The target is a peroxiredoxin from Amycolatopsis.

Target sequence: MSSELRDHQSNAVATRDEVIHLAGKELPDIAVPVTTAPEPRSLRDLARSTARLVVYAYPSIGAPDREPITSDWKSIPGAFGCTAESCGFRDLAATLGELGAGVCGLSTQSPDEQEEAAQRLALGFPLLSDRDHAITGELRLPVWSAGGPDGPGLLKRFTMVTDGTVIQHVFAPVPDPATHAADVVAWLRENPR

Starting minibinder: MSLYEFFKNMPLEEFEDLMKELDRIRKEIRRRYGEESELFLHFQNFYDFAQDILIWMEEAARR

Predicted starting complex, target first:
């Protein structure tokens, strides 16, 4: 498959090749705005408070009264589904907790956008705003640009699961955002600490 | 009328019924052609678009 058939690099679907390098890496100690506290927090800090941390990366949680970032959003594989994915993790957060896992979301959306989403969707877990791509750059996370090369850089959809502060497993692609949290629960049951 | 406006103006019960049919088709596409196929990837994103709108409408109806 040549580059002219490889159009997924211009969409929100993360491939395994784009995330395979993450397993074994330490979560960075880079503090960013977080919805659950007034002070910035790092992924490493969050991982220290739980046996395992589930970090789901997502492009952009939309809102009922806000237009998508681009007019062709519905034509870009993987661009939608952030609301359903977040609701899935919200609904299974207690189950994940019983399995020793905390949950957080990671995106390049602004802190204000994430606060609005967390309040509207009643998300009890933190959303981390990597607006400046500090975490993204450090871990070389997969990104795509909405609206062409000068558009905002957004994270592709994938999920990291840690053992302590070290990334143990990565889910990519995420083919069904709405049921993805259940897939993570199933994995944790099959892969206890 | 945009697809967004089309869905937002659909009666909620009708939208829920439509989503059941779209879910059935989505699962068949995934089974028949695989989750890496272009057909599935584009259909899944359309499905997620509609599902996010339905979630928003269901939240508004609870208020």
């Amino acid at each position: 498959m040549s580059s002219e058939l490889r159009d997924h690099q211009s969409n929100a679907v993360a491939t395994r090749d784009e995330v395979i390098h993450l397993a074994g890496k330490e979560l960075p100690d880079i503090a960013v705005p977080v919805t659950t506290a007034p002070e910035p927090r790092s992924l490493r800090d969050l991982a220290r408070s739980t046996a395992r941390l589930v970090v789901y990366a997502y492009p952009s949680i939309g809102a009922p009264d806000r237009e998508p970032i681009t007019s062709d959003w519905k034509s870009i594989p993987g661009a939608f589904g952030c609301t359903a994915e977040s609701c899935g993790f919200r609904d299974l957060a207690a189950t994940l907790g019983e399995l020793g896992a905390g949950v957080c979301g990671l995106s390049t959306q602004s802190p204000d956008e994430q606060e609005e989403a967390a309040q509207r969707l009643a998300l009890g877990f933190p959303l981390l705003s990597d607006r400046d791509h500090a975490i993204t750059g450090e871990l070389r996370l997969p990104v795509w640009s909405a609206g062409g090369p000068d558009g905002p850089g957004l994270l592709k959809r994938f999920t990291m699961v840690t053992d302590g502060t070290v990334i143990q497993h990565v889910f990519a692609p995420v083919p069904d955002p709405a049921t993805h949290a259940a897939d993570v629960v199933a994995w944790l049951r099959e892969n206890p600490r | 009328m945009s697809l967004y406006e089309f869905f937002k103006n659909m009666p909620l019960e009708e939208f829920e019924d439509l989503m059941k049919e779209l879910d059935r088709i989505r699962k068949e596409i995934r089974r028949r052609y695989g989750e890496e196929s272009e057909l599935f990837l584009h259909f899944q994103n359309f499905y997620d678009f509609a599902q996010d709108i339905l979630i928003w409408m269901e939240e508004a109806a609870r208020r």

Every structure and binding outcome here was computed rather than measured.

## Candidate 1: position 41

Relative to the reference (the best design so far, initially the starting one), L to F at position 41 weakened the predicted association. On binder helix 3, L41 rested against the target's V13 and P77. F41 kept both and reached the target's P173, so the contacts don't explain the loss.

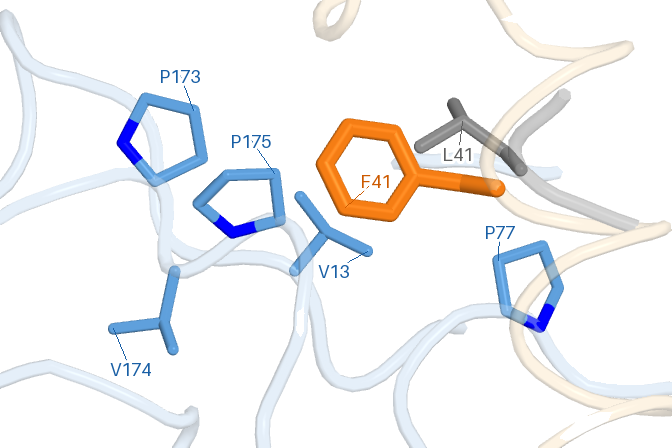
L to F at position 41, with the old side chain gray, the new one orange and target residues, including V13, P77 and P173, blue. Only one of the repeated predictions is pictured each time, with dashes for its possible hydrogen bonds; the text counts only contacts that most of the models share.

## Candidate 2: position 59

The expected effect on affinity of E to I at position 59 was strongly detrimental. On helix 3, E59 only grazed the target's R120 and L121. Perhaps its charge helped near the arginine, but the mutant could not be placed reliably, leaving the cause uncertain.

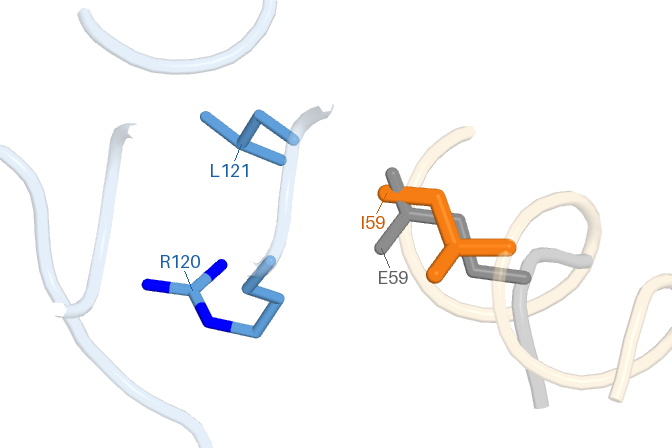
E to I at position 59, near the target's R120 and L121.

## Candidate 3: position 35

With E to P at position 35, the design ended up a weaker predicted binder. From a binder loop, E35 leaned on the target's P175, a contact that proline nearly lost. Its rigid backbone may also have suited the loop poorly.

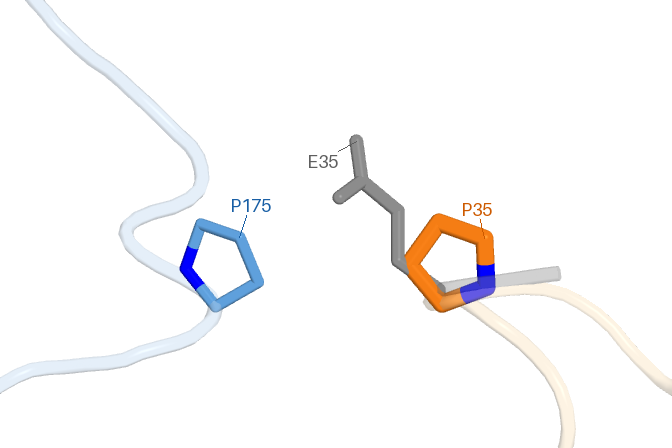
E to P at position 35, beside the target's P175.

## Candidate 4: position 55

Against the reference, I to L at position 55 weakened the modelled association. Both side chains met the target's T83 and A84 from helix 3. Since the partners were unchanged, isoleucine's branching close to the backbone may simply have fitted better.

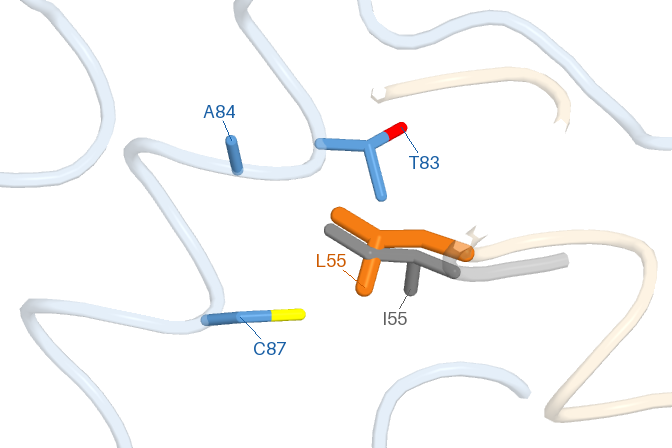
I to L at position 55, with the target's T83, A84 and C87.

## Candidate 5: position 55

The computed effect of I to Q at position 55 was strongly detrimental. Glutamine kept the target's T83 but traded A84 for C87, and the binder's L3 lost the target's K74. New hydrogen bonds elsewhere did not compensate, suggesting that this spot prefers a compact nonpolar side chain.

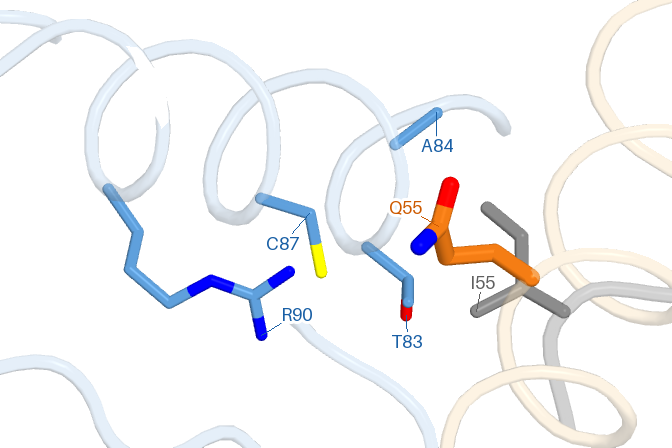
I to Q at position 55, with the target's T83, A84, C87 and R90.

## Candidate 6: position 59

Mutating E to K at position 59 gave a far weaker predicted binder. No dependable complex emerged, so repulsion between the new lysine and the target's R120 is only a guess. Neutral isoleucine had also fared badly, so losing the acid may have been enough.

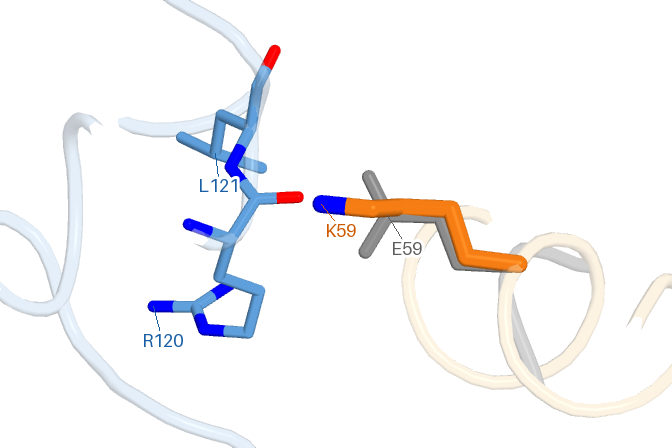
E to K at position 59, overlaid on the reference pose near the target's R120 and L121.

## Candidate 7: positions 45 and 48

Together, N to D at position 45 and D to L at position 48 greatly weakened the predicted association. On helix 3, N45 had hydrogen-bonded to the target backbone at W73, K74, I76, A79 and F80, while the binder's D48 lay against the target's F80, G81 and P177.

Aspartate lacks asparagine's ability to donate hydrogen bonds to backbone carbonyls, which plausibly broke that network. However, the mutant had no trustworthy pose, and neither mutation was tested alone.

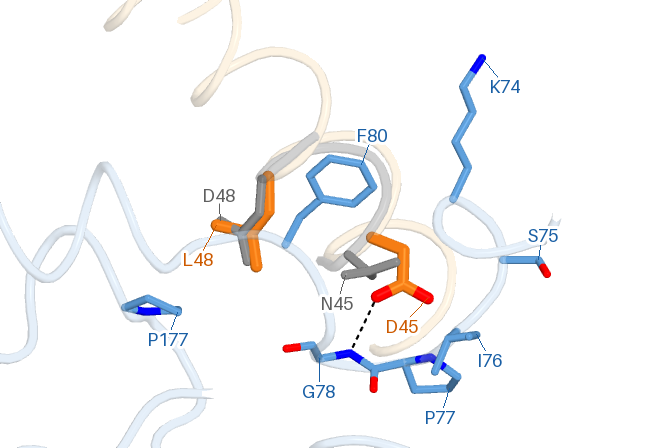
N to D at position 45 and D to L at position 48, with target residues including K74, I76, F80 and P177.

## Candidate 8: position 51

Essentially no effect on affinity was predicted for Q to F at position 51. On helix 3, glutamine had skimmed the target's A84 and A178, and the ring settled against both. The added packing brought no clear gain, and the starting design remained the reference.

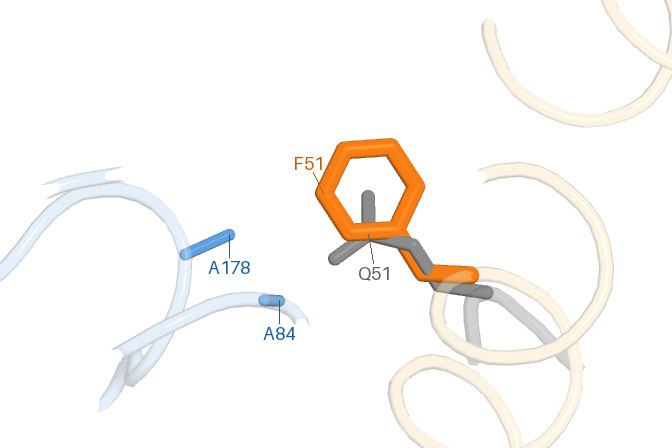
Q to F at position 51, beside the target's A84 and A178.

## Candidate 9: position 26

With R to K at position 26, the design became a stronger predicted binder and the new reference. Either residue formed a salt bridge from helix 2 to the target's D176. The benefit may have been indirect: the binder's Q44 gained packing against the target's D176 and P177, and the binder's E59 paired with the target's R120.

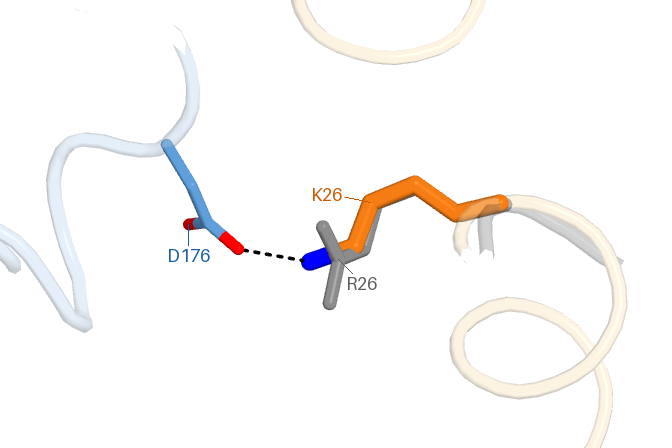
R to K at position 26, beside the target's D176.

## Candidate 10: position 48

Relative to that reference, D to S at position 48 strengthened the computed association and was carried forward. Serine kept the target's F80 but gave up G81 and P177, and the binder's E59 lost its bridge to the target's R120. The old aspartate had sat near the target's D176, so relief of charge repulsion probably outweighed those losses.

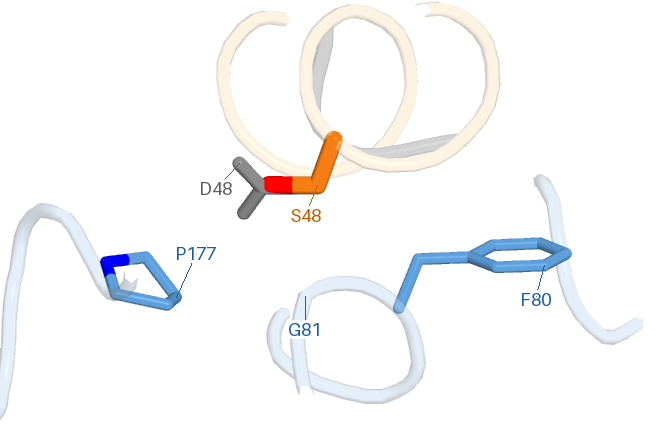
D to S at position 48, with the target's F80, G81 and P177.

## Candidate 11: positions 52 and 59

The predicted effect of D to E at position 52 plus E to I at position 59 was beneficial, and both entered the reference. On helix 3, E52 stayed against the target's T83 but lost aspartate's hydrogen bond to the backbone of A84. The binder's E59, by then paired with the target's R90, gave way to an isoleucine that only brushed R120 and L121.

These contacts don't explain the gain. I59 had been very damaging in the starting design, so its effect apparently depended on E52, the earlier mutations, or both.

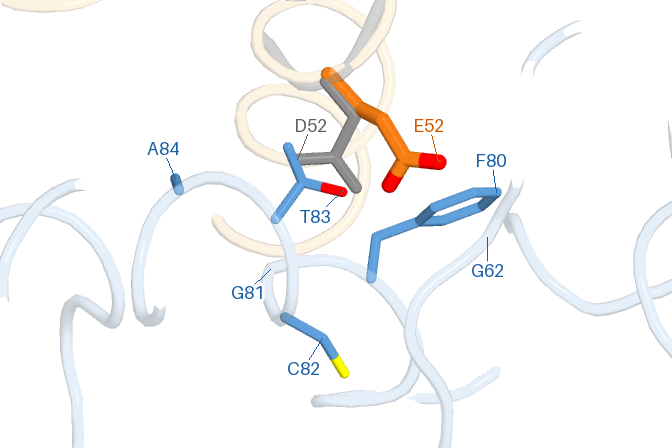
D to E at position 52, with target residues including G81, T83 and A84.

## Candidate 12: positions 17 and 40

With D to E at position 17 and F to Y at position 40, the design was predicted to bind much like the reference. Position 17, on helix 2, made no lasting target contact either way. On helix 3, Y40 kept phenylalanine's packing against the target's P175 and added a hydrogen bond to its backbone. Neither mutation was retained.

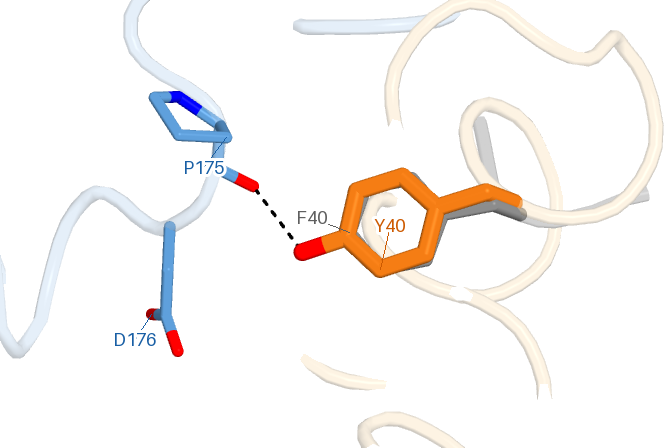
F to Y at position 40, with the target's P175 and D176.

## Candidate 13: position 40

Alone, F to Y at position 40 did not appreciably alter the predicted association. The hydroxyl again reached the backbone of the target's P175, perhaps gaining only as much as it cost to shed water.

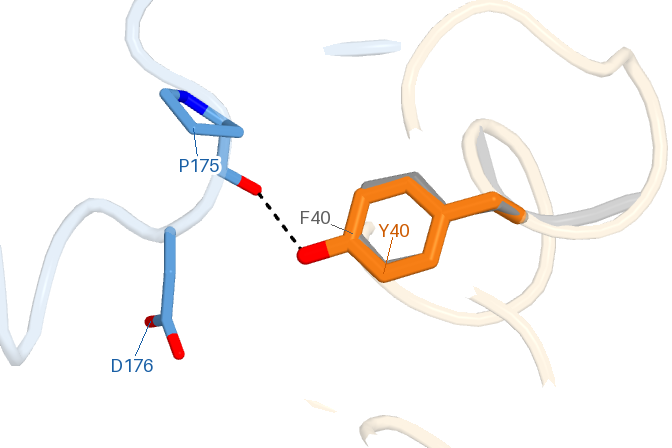
F to Y at position 40, beside the target's P175 and D176.

## Candidate 14: positions 35 and 40

No clear effect on affinity was expected from E to Y at position 35 with F to Y at position 40. The binder's Y35 kept the target's P175 and added P173, while its Y40 repeated the hydrogen bond. Covering more of this target loop seemed to add little, and the reference stood.

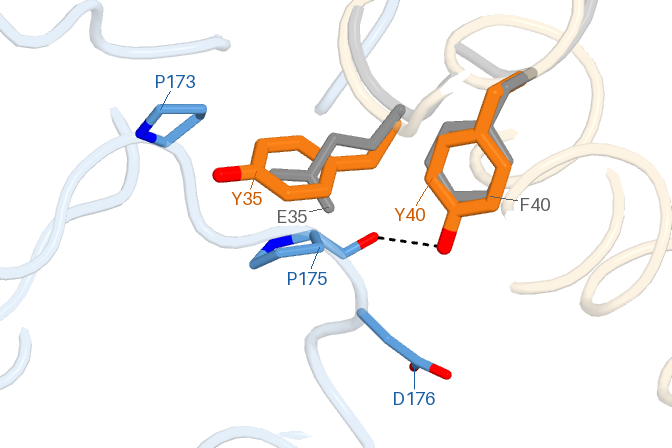
E to Y at position 35 and F to Y at position 40, with the target's P173, P175 and D176.

## Candidate 15: position 56

Mutating W to V at position 56 left a weaker predicted binder. From helix 3, tryptophan spanned the target's G62, A63 and P64, whereas valine reached only P64. The broad ring probably covered this loop in a way a small side chain could not.

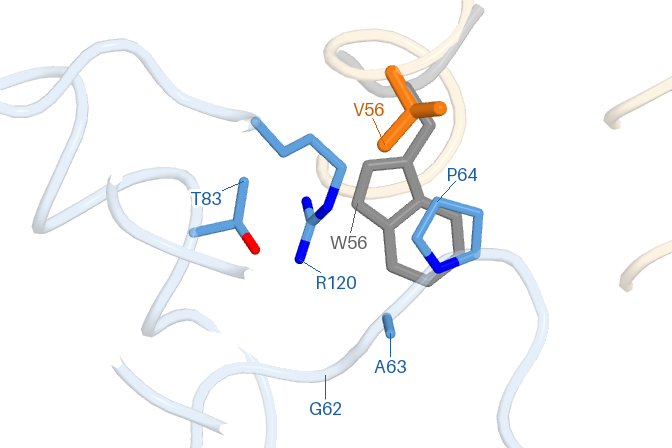
W to V at position 56, with target residues including G62, A63 and P64.

## Candidate 16: position 12

Compared with the reference, L to I at position 12 left the modelled association about the same and was not kept. Neither side chain at this helix 2 position touched the target consistently.

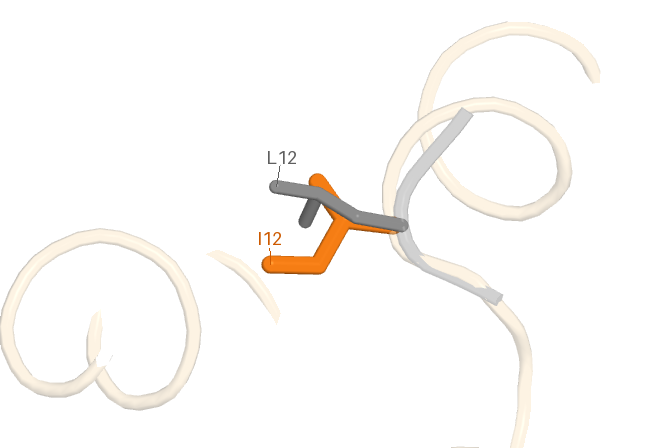
L to I at position 12, with no target residue close enough to draw.

## What the predictions favored

Candidate 11 was the best overall, with far better predicted binding than the start. It carried R to K at position 26, D to S at position 48, D to E at position 52 and E to I at position 59.

Final sequence: MSLYEFFKNMPLEEFEDLMKELDRIKKEIRRRYGEESELFLHFQNFYSFAQEILIWMEIAARR

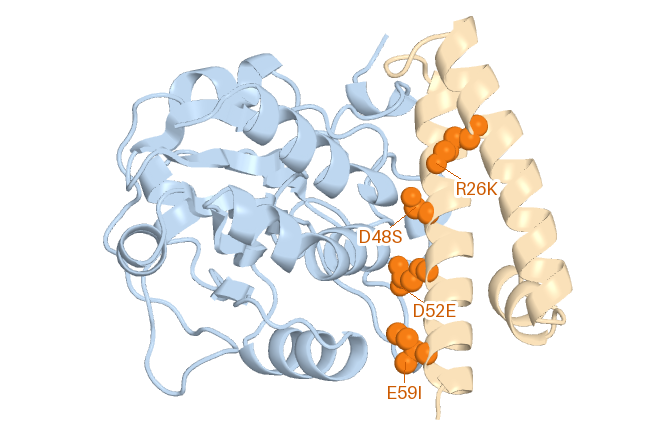
The final complex, with the target pale blue, the binder pale orange and the mutated side chains as orange spheres.

The predictions favored an interface carried mainly by binder helix 3: an amide at 45 to bond with the target backbone between W73 and F80, leucine at 41 against the target's P77, isoleucine at 55 against its T83 and A84, and a broad aromatic at 56 over its G62 to P64 loop. Near the target's D176, they preferred lysine at binder position 26 and a small, neutral serine at 48. Isoleucine at 59 was favored only alongside E52, K26 and S48 in the binder.

They argued against an acid at 48, proline at 35, phenylalanine at 41, leucine or glutamine at 55, a small residue at 56, and removing the starting design's acid at 59 by itself. Extra packing or hydrogen bonds from positions 35, 40 and 51 offered no clear predicted benefit.